Reading side-chain changes in an antibody against an XRE family regulator

The target is an XRE family transcriptional regulator from Hyphomicrobiales: MKIRTARDIGILIKEARTRRGLSQAALAKMINTTQTWVSWIENGKPSAEIGNVLLALTTLGVEMDFQIPPAPTSADHHHNADERHVDDDDDEIPYKL

The starting antibody Fv, numbered sequentially along each chain, is: VH: QVQLVQSGAEVKKPGSSVKVSCKASGYTFTKYLISWVRQAPGQGLEYLGYIIAEWDIENYNEKFKGRVTITADKSTSTAYMELSSLRSEDTAVYYCARRGLNFNQRPVDYVWGQGTMVTVSS VL: DVVMTQSPLSLPVTLGQPASISCRSSQSDEFVFGSRDLNWFQQRPGQSPRRLIYKISNRDSGVPDRFSGSGSGTDFTLKISRVEAEDVGVYYCMQDEFTPTTFGQGTKLEIK

Modelled complex:
């Protein structure tokens, strides 16, 4: 799943918590916070301590994987012209040997 | 080092109850969750529930419909599982198992007790 | 409840040959969320269970590298690359993502 917003994180925490049969109050006790805080995060509060959010996710057993996309190579950068008034795209993938 | 020692085998009549103990040592009892699992003779494993002793957070398998009660005594580092209204099909080995408080089941956090045979017969 | 279905239920294997055990979940992982709490346990005769694999593919501490887990969706596999005499026992898959925790029926591995 791609995570883009605080709401996406909130949906994830709520789903992981409910799958395990935990109340918001139970999760709050496990991560040393309040039920109110858990409710706010699950509803997508845009500002929260990242340490507490990560603790909630790891406590619920959610695996997180972060990737930095590779930089384009010269081969990837080599596409048909272009551009502007010429809106053709070269879709051919240079994968043949 | 980490050890879970369970109470001895029991023979019970149908309709009675049994309470199995699980004494923990070698770790901080309140920092881990204790699960209970049973295994009927020649059969597979069946989950009963768990307790987190720090906050008395309990979870039960609904299949047992309130026949199972799981408790903990923090002062003695002991978890208990009580099964009431016993039937012949409750004849099984009952295990306690420790795991981490979070659901990230790391290798060193999963330890089993030796098992307690409970026989229900008339 | 999530039903875990193992096959085969009985697995006679020649010493030194590979073995493969299949486990299927009645609940798909169509949720995009990444818990994937699928485990494999080994129970030798007369002993308590021992975890081999957690979270689909991670070997527990002290588990030989001849054991591997894989899978996605509803289908999961435990493989033993070369079966040894000490591998005799019953193998269980277990899901611990959805309450209640549920186990497969078990696969009895024997040397033939």
């Amino acid at each position: 799943m791609k995570i883009r917003t605080a709401r996406d994180i909130g949906i994830l925490i709520k789903e992981a918590r409910t799958r395990r049969g935990l109340s918001q109050a139970a999760l709050a006790k496990m991560i040393n916070t309040t039920q109110t805080w858990v409710s706010w995060i699950e509803n997508g509060k845009p500002s929260a301590e990242i340490g507490n959010v990560l603790l909630a996710l790891t406590t619920l057993g959610v695996e997180m994987d972060f990737q930095i996309p590779p930089a384009p190579t010269s081969a990837d950068h080599h596409h048909n012209a272009d551009e502007r008034h010429v809106d053709d795209d070269d879709d051919e993938i240079p994968y043949k040997l | 080092q980490v050890q879970l020692v369970q109470s001895g085998a029991e023979v019970k009549k149908p309709g009675s109850s049994v309470k199995v103990s699980c004494k923990a040592s070698g770790y901080t009892f309140t920092k881990y969750l204790i699960s209970w699992v049973r295994q009927a003779p020649g059969q597979g494993l069946e989950y009963l529930g768990y307790i987190i002793a720090e906050w008395d957070i309990e979870n039960y398998n609904e299949k047992f419909k309130g026949r199972v009660t799981i408790t903990a005594d923090k002062s003695t580092s002991t978890a208990y599982m009580e099964l009431s209204s016993l039937r012949s099909e409750d004849t099984a080995v009952y295990y306690c198992a420790r795991r981490g408080l979070n659901f990230n089941q790391r290798p060193v956090d999963y330890v089993w007790g030796q098992g307690t045979m409970v026989t229900v017969s008339s | 409840d999530v039903v875990m279905t193992q096959s085969p239920l009985s697995l006679p294997v020649t010493l030194g040959q590979p073995a493969s055990i299949s486990c299927r979940s009645s609940q798909s992982d169509e949720f995009v969320f990444g818990s994937r709490d699928l485990n494999w346990f080994q129970q030798r005769p007369g002993q308590s269970p021992r975890r081999l694999i957690y979270k689909i593919s991670n070997r527990d501490s002290g588990v030989p590298d001849r054991f591997s887990g894989s899978g996605s969706g509803t289908d999961f596999t435990l493989k033993i690359s070369r079966v040894e005499a000490e591998d005799v026992g019953v193998y269980y898959c277990m899901q611990d993502e959805f309450t209640p925790t549920t186990f497969g029926q078990g696969t009895k591995l024997e040397i033939k």

Every structure and outcome here reflects a computed view of the interface, not a laboratory measurement.

Could you say whether heavy Phe103Tyr is a favourable change for predicted binding?

Result: Neutral, so the parent sequence stays. Either ring in this CDR-H3 position lies against target Arg20 and Leu60, and the backbone hydrogen bond to target Thr59 survives. Contact with target Leu22 and a salt bridge from light Asp37 to target Arg20 disappear at no evident cost.

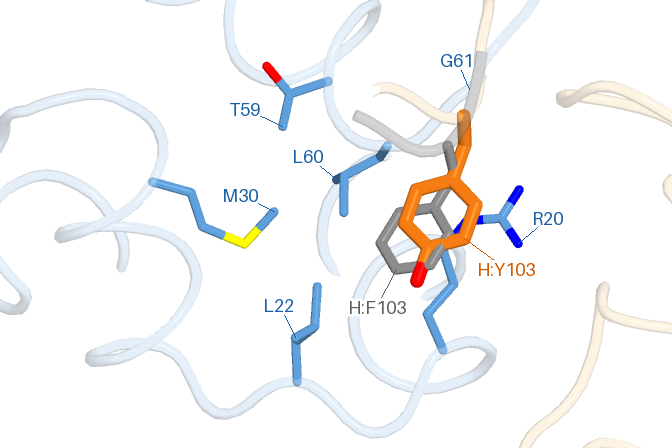
Heavy Phe103Tyr near target Arg20, Leu22, Thr59 and Leu60, with the old side chain gray, the new one orange and target residues blue. Each close-up shows one of several predicted models, with close polar atoms joined by dashes; the discussion ignores those that don't recur across predictions.

Is light Glu30Lys predicted to improve on the parent sequence?

Result: Yes, an improvement, and it is carried forward. Neither residue makes lasting contact with the target from this CDR-L1 position. Nearby, light Phe33 leaves target Met1 and gains a backbone hydrogen bond with target Glu63, while light Asp37 loses its salt bridge. The charge reversal may therefore act indirectly, through the loop.

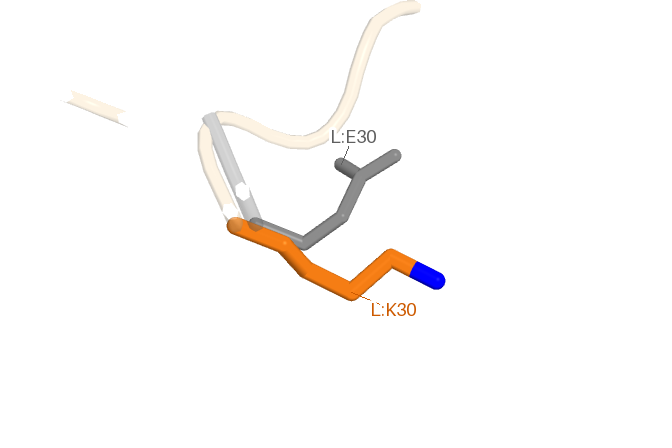
Light Glu30Lys, with no target residue close enough to draw.

Does the light Phe98Asp variant lose or gain predicted affinity?

Result: Neither, and it is not adopted. In CDR-L3, aspartate still rests against target Arg19 and adds a salt bridge to it. The charge pairing may simply compensate for the lost ring.

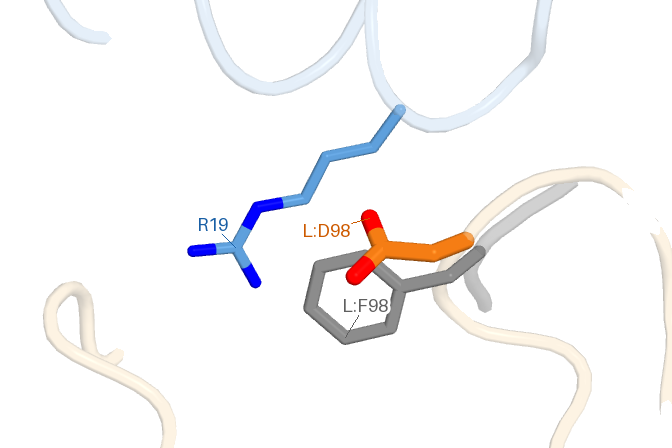
Light Phe98Asp beside target Arg19.

Can I order light Gly34Tyr with light Phe98Asp without worrying about losing binding?

Result: Yes, binding is predicted to improve, and both changes are kept. Glycine only grazes target Glu63, whereas tyrosine reaches from CDR-L1 across target Ala16, Arg19, Arg20 and Val62, hydrogen bonds to Arg20 and pairs backbones with Glu63. Light Ser35 also gains a hydrogen bond to target Arg20, although light Phe33 loses contacts. Light Asp98 stays against target Arg19, and since it is neutral alone, the tyrosine probably supplies the gain.

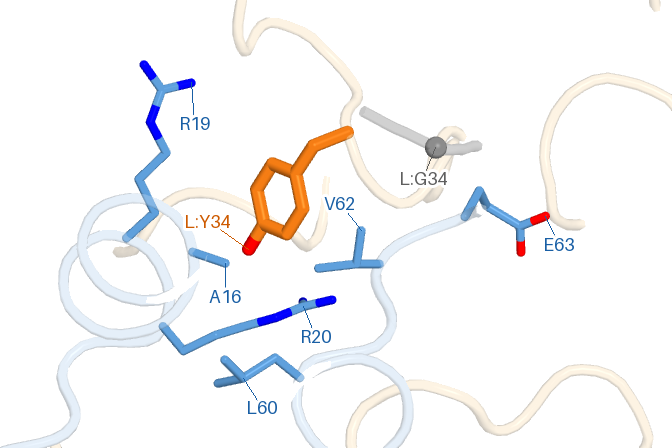
Light Gly34Tyr among target Ala16, Arg19, Arg20, Val62 and Glu63.

Is light Ser35Ile a favourable change for predicted binding?

Result: No, unfavourable, so serine stays. Serine hydrogen bonds to target Arg20 and touches target Gly61, while isoleucine holds neither. The antibody shifts, and light Tyr34 loses target Ala16 and Arg19. A branched side chain with no hydroxyl seems a poor fit here.

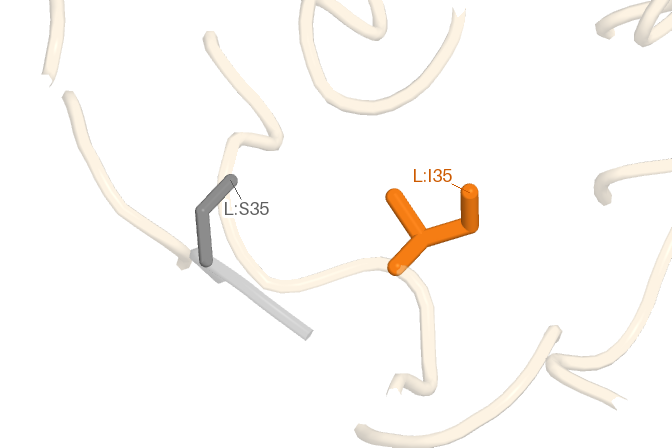
Light Ser35Ile, with the old binder laid onto the new pose and no target residue close enough to draw.

Would you expect heavy Trp55Leu with heavy Phe103Gln to improve on the parent sequence?

Result: No, the prediction is far worse, and the pair is dropped. In the parent sequence, heavy Trp55 in CDR-H2 covers target Lys29 and Met30, and heavy Phe103 covers target Arg20, Leu22 and Leu60. The variant cannot be placed reliably on the target. Removing both rings plausibly strips away important nonpolar surface, but neither change can be blamed alone.

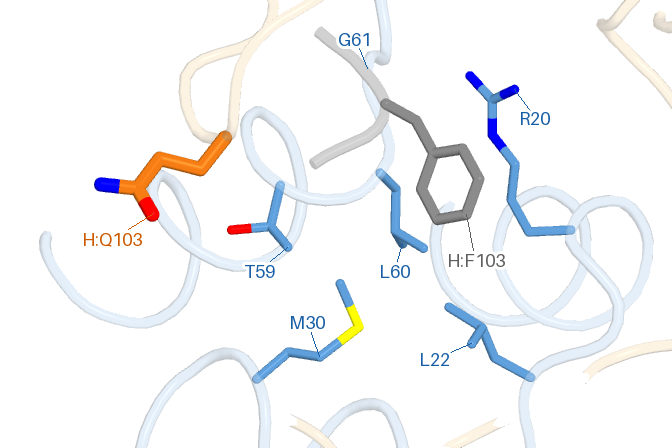
Heavy Phe103Gln laid onto the earlier design's pose, near target Arg20, Leu22 and Leu60.

Does combining heavy Glu54Lys, heavy Asn102Phe and light Tyr34Gly lose or gain affinity?

Result: It gains predicted affinity and becomes the parent sequence. Where heavy Asn102 touches target Thr59, phenylalanine settles against target Arg20, Leu22 and Leu60, displacing heavy Phe103 toward Thr59. In the shifted pose, heavy Asn59 hydrogen bonds to the backbone of target Gly21. Light Gly34 makes only glancing contact, but light Phe33 now covers the surface the tyrosine vacates. Heavy position 54 has no persistent contact before or after. The rearranged rings may explain the gain, though no single change is isolated.

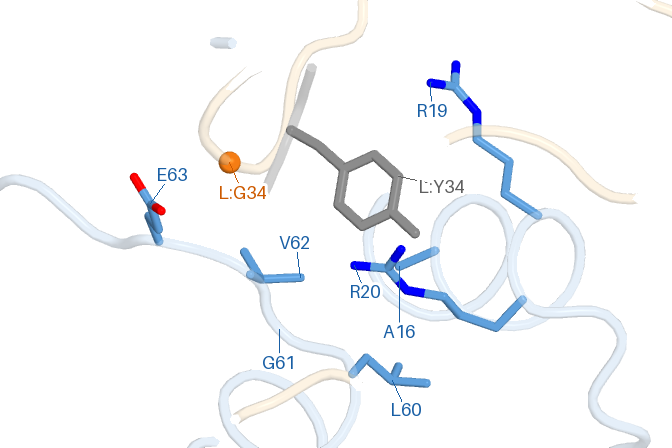
Light Tyr34Gly near target Ala16, Arg19, Arg20, Gly61 and Glu63.

Can I order heavy Ile57Leu with light Ser35Arg and expect to keep binding?

Result: No, predicted binding drops, and neither is kept. Leucine in CDR-H2 preserves the contacts with target Ala26 and Met30. Arginine loses the backbone hydrogen bond that light Ser35 now makes to target Glu63, and forms no salt bridge in return. That suggests the light change is the costly one, without proving it.

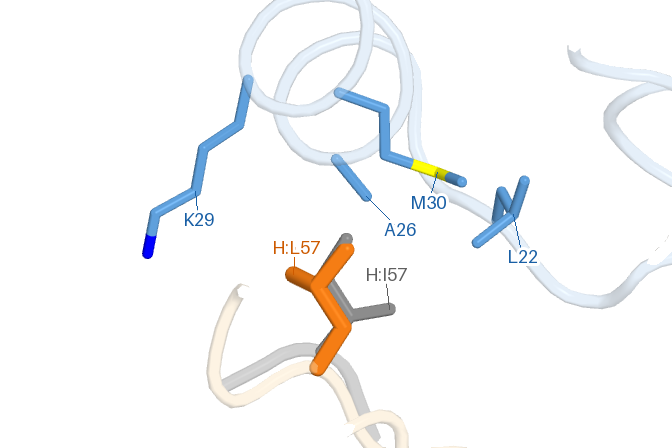
Heavy Ile57Leu near target Leu22, Ala26, Lys29 and Met30.

Could you say whether light Phe33Leu favours binding?

Result: It is predicted to be neutral, and phenylalanine stays. Leucine gives up target Arg19, Arg20 and Val62 but retains Ala16 and the backbone hydrogen bond with Glu63. Those remaining interactions may matter more than the ring's full reach.

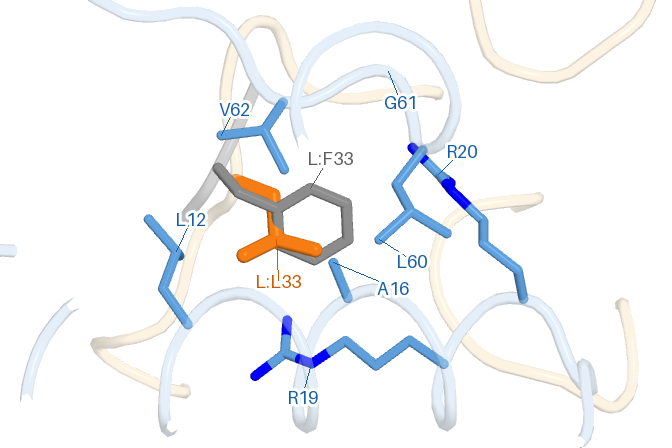
Light Phe33Leu near target Ala16, Arg19, Arg20 and Val62.

Is heavy Ile57Trp predicted to be an improvement?

Result: No, a large setback, so isoleucine remains. It fits against Ala26 and Met30 on a target helix, while the tryptophan variant yields no dependable arrangement of the complex. Since leucine preserves those contacts, the likely problem is the bulk of the indole ring.

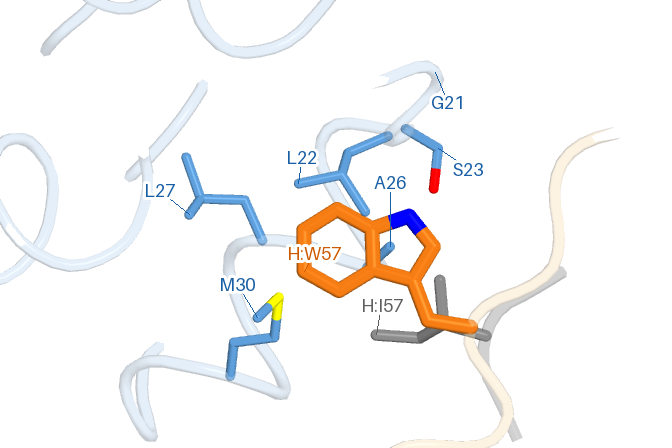
Heavy Ile57Trp laid onto the earlier design's pose, near target Leu22, Ala26 and Met30.

Does heavy Ile52Asp with light Phe31Asn lose or gain affinity?

Result: It loses a great deal of predicted affinity and is set aside. Light Phe31 lies against target Met1, Glu15 and Arg19, with a backbone hydrogen bond to Arg19. Asparagine sustains none of this, and the antibody moves. Heavy position 52 only brushes target Met30 either way, but a charge beside that nonpolar residue could also be costly.

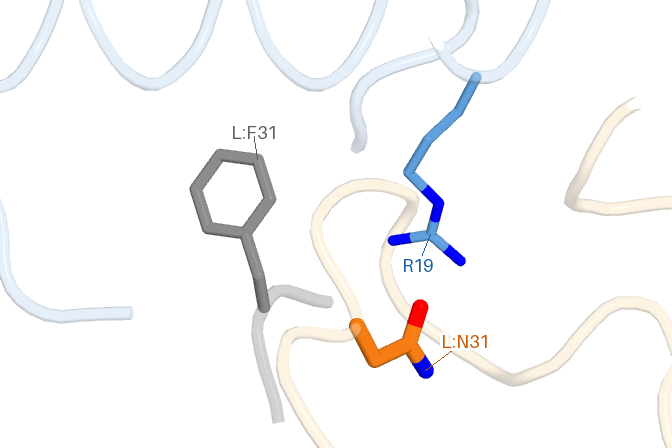
Light Phe31Asn near target Arg19, with the old binder laid onto the new pose.

Can I order heavy Trp55Ile, heavy Asn59Gln and light Gly34Asn together without risking binding?

Result: No, predicted binding falls sharply, and the parent sequence stands. Isoleucine still touches target Lys29 and Met30 but cannot donate tryptophan's hydrogen bond to the Lys29 backbone. The longer glutamine loses the bond to the target Gly21 backbone, while light position 34 remains marginal. The missing hydrogen bonds are a plausible cause, though the effects cannot be separated.

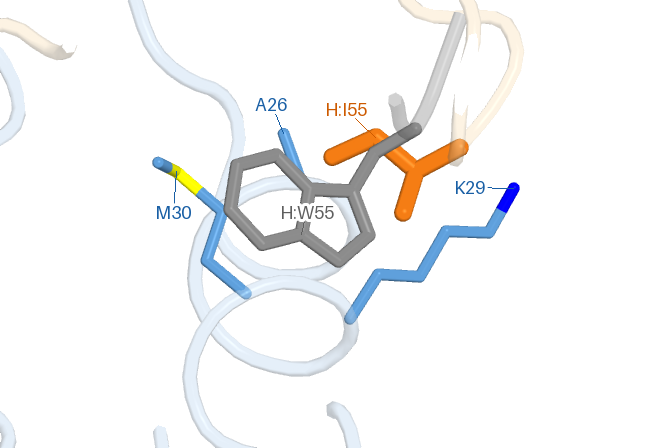
Heavy Trp55Ile beside target Ala26, Lys29 and Met30.

Are heavy Phe102Tyr, heavy Phe103Thr and light Thr99Tyr together favourable for predicted binding?

Result: No, unfavourable, and none is retained. Heavy Tyr102 keeps target Arg20 and Leu22 but loses Leu60, and heavy Thr103 lets go of target Thr59. In CDR-L3, light Tyr99 keeps its backbone bond with target Arg19 but no longer nestles against it. These losses may add up.

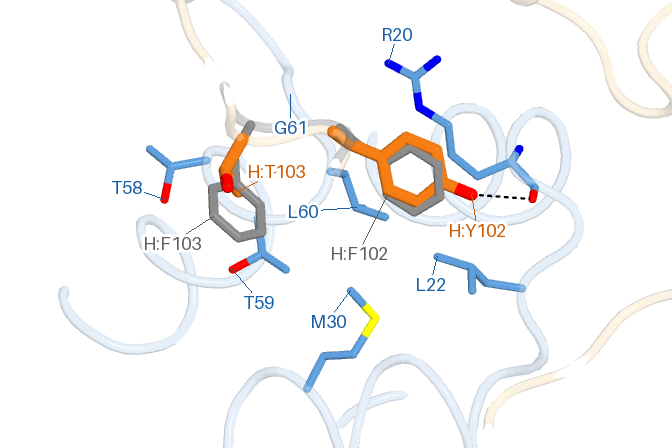
Heavy Phe102Tyr and Phe103Thr near target Arg20, Leu22, Thr59 and Leu60.

Would you kindly say whether heavy Phe102Met with light Glu97Gln improves on the parent sequence?

Result: No, it is predicted to be much worse, and both are discarded. Methionine leaves target Arg20, Leu22 and Leu60 for Thr58 as the antibody repositions. Light Gln97 gains a backbone hydrogen bond to target Arg20, so the lost ring is the likelier cause, although it is not tested alone.

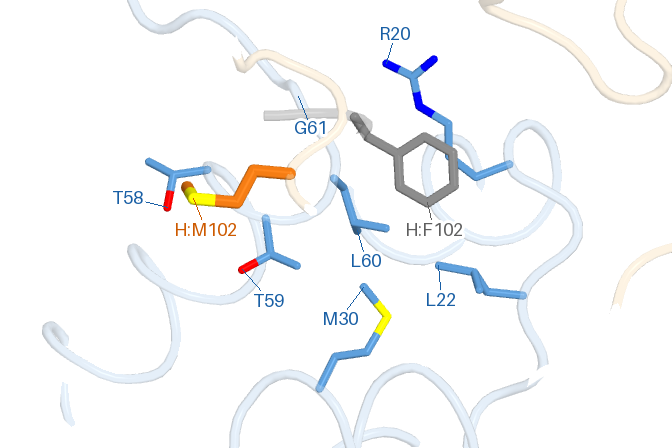
Heavy Phe102Met near target Arg20, Leu22, Thr58 and Leu60.

Does light Phe31Leu lose or gain predicted affinity?

Result: Neither, so the parent sequence is unchanged. Leucine keeps target Met1 and Glu15 while losing Arg19. Compared with asparagine, which holds none of them, it suggests that nonpolar bulk is enough here.

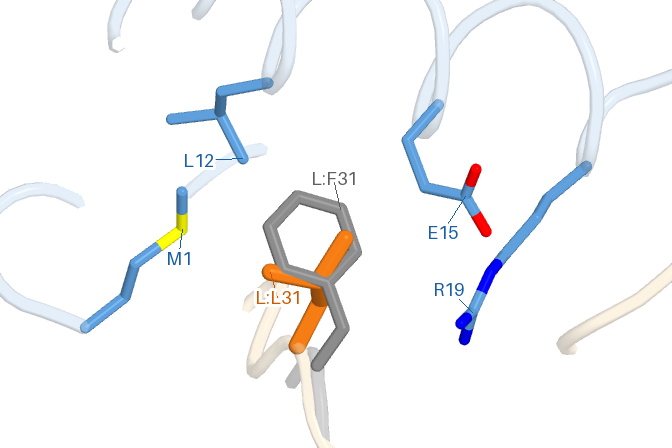
Light Phe31Leu near target Met1, Leu12, Glu15 and Arg19.

The best design overall carries heavy Glu54Lys and Asn102Phe with light Glu30Lys and Phe98Asp: VH: QVQLVQSGAEVKKPGSSVKVSCKASGYTFTKYLISWVRQAPGQGLEYLGYIIAKWDIENYNEKFKGRVTITADKSTSTAYMELSSLRSEDTAVYYCARRGLFFNQRPVDYVWGQGTMVTVSS VL: DVVMTQSPLSLPVTLGQPASISCRSSQSDKFVFGSRDLNWFQQRPGQSPRRLIYKISNRDSGVPDRFSGSGSGTDFTLKISRVEAEDVGVYYCMQDEDTPTTFGQGTKLEIK

It is predicted to be far better than the start, with moderate confidence in its modelled interface.

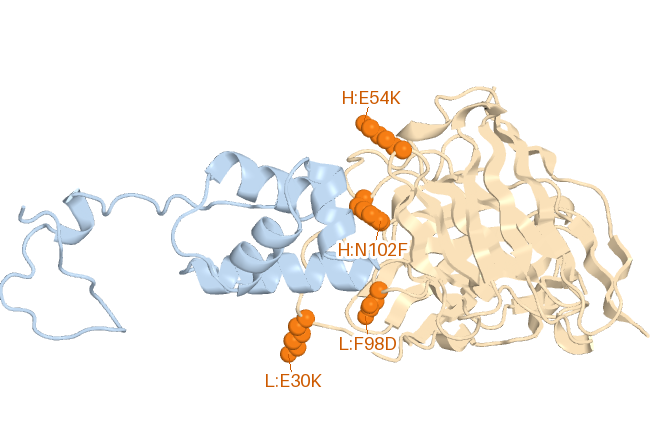
The final complex, with the target pale blue, the binder pale orange and side chains that differ from the start as orange spheres.

For this target, the predictions favour a phenylalanine against the patch formed by target Arg20, Leu22 and Leu60, supplied by heavy Phe102 with heavy Phe103 alongside on target Thr59. They favour heavy Trp55 and a medium-sized aliphatic residue at heavy 57 against the helix bearing target Ala26, Lys29 and Met30, and heavy Asn59 bonding to the target Gly21 backbone.

In the light chain, they favour nonpolar residues at 31 and 33, where leucine at either does about as well as phenylalanine, and a small serine at 35. Backbone hydrogen bonds tie light 33 and 35 to target Glu63, and light 99 to target Arg19. An added salt bridge to Arg19 brings no predicted gain by itself. The predictions argue against tryptophan at heavy 57, bulky residues at light 35, and combinations that remove the heavy chain's contacting rings or make nonpolar contact positions polar.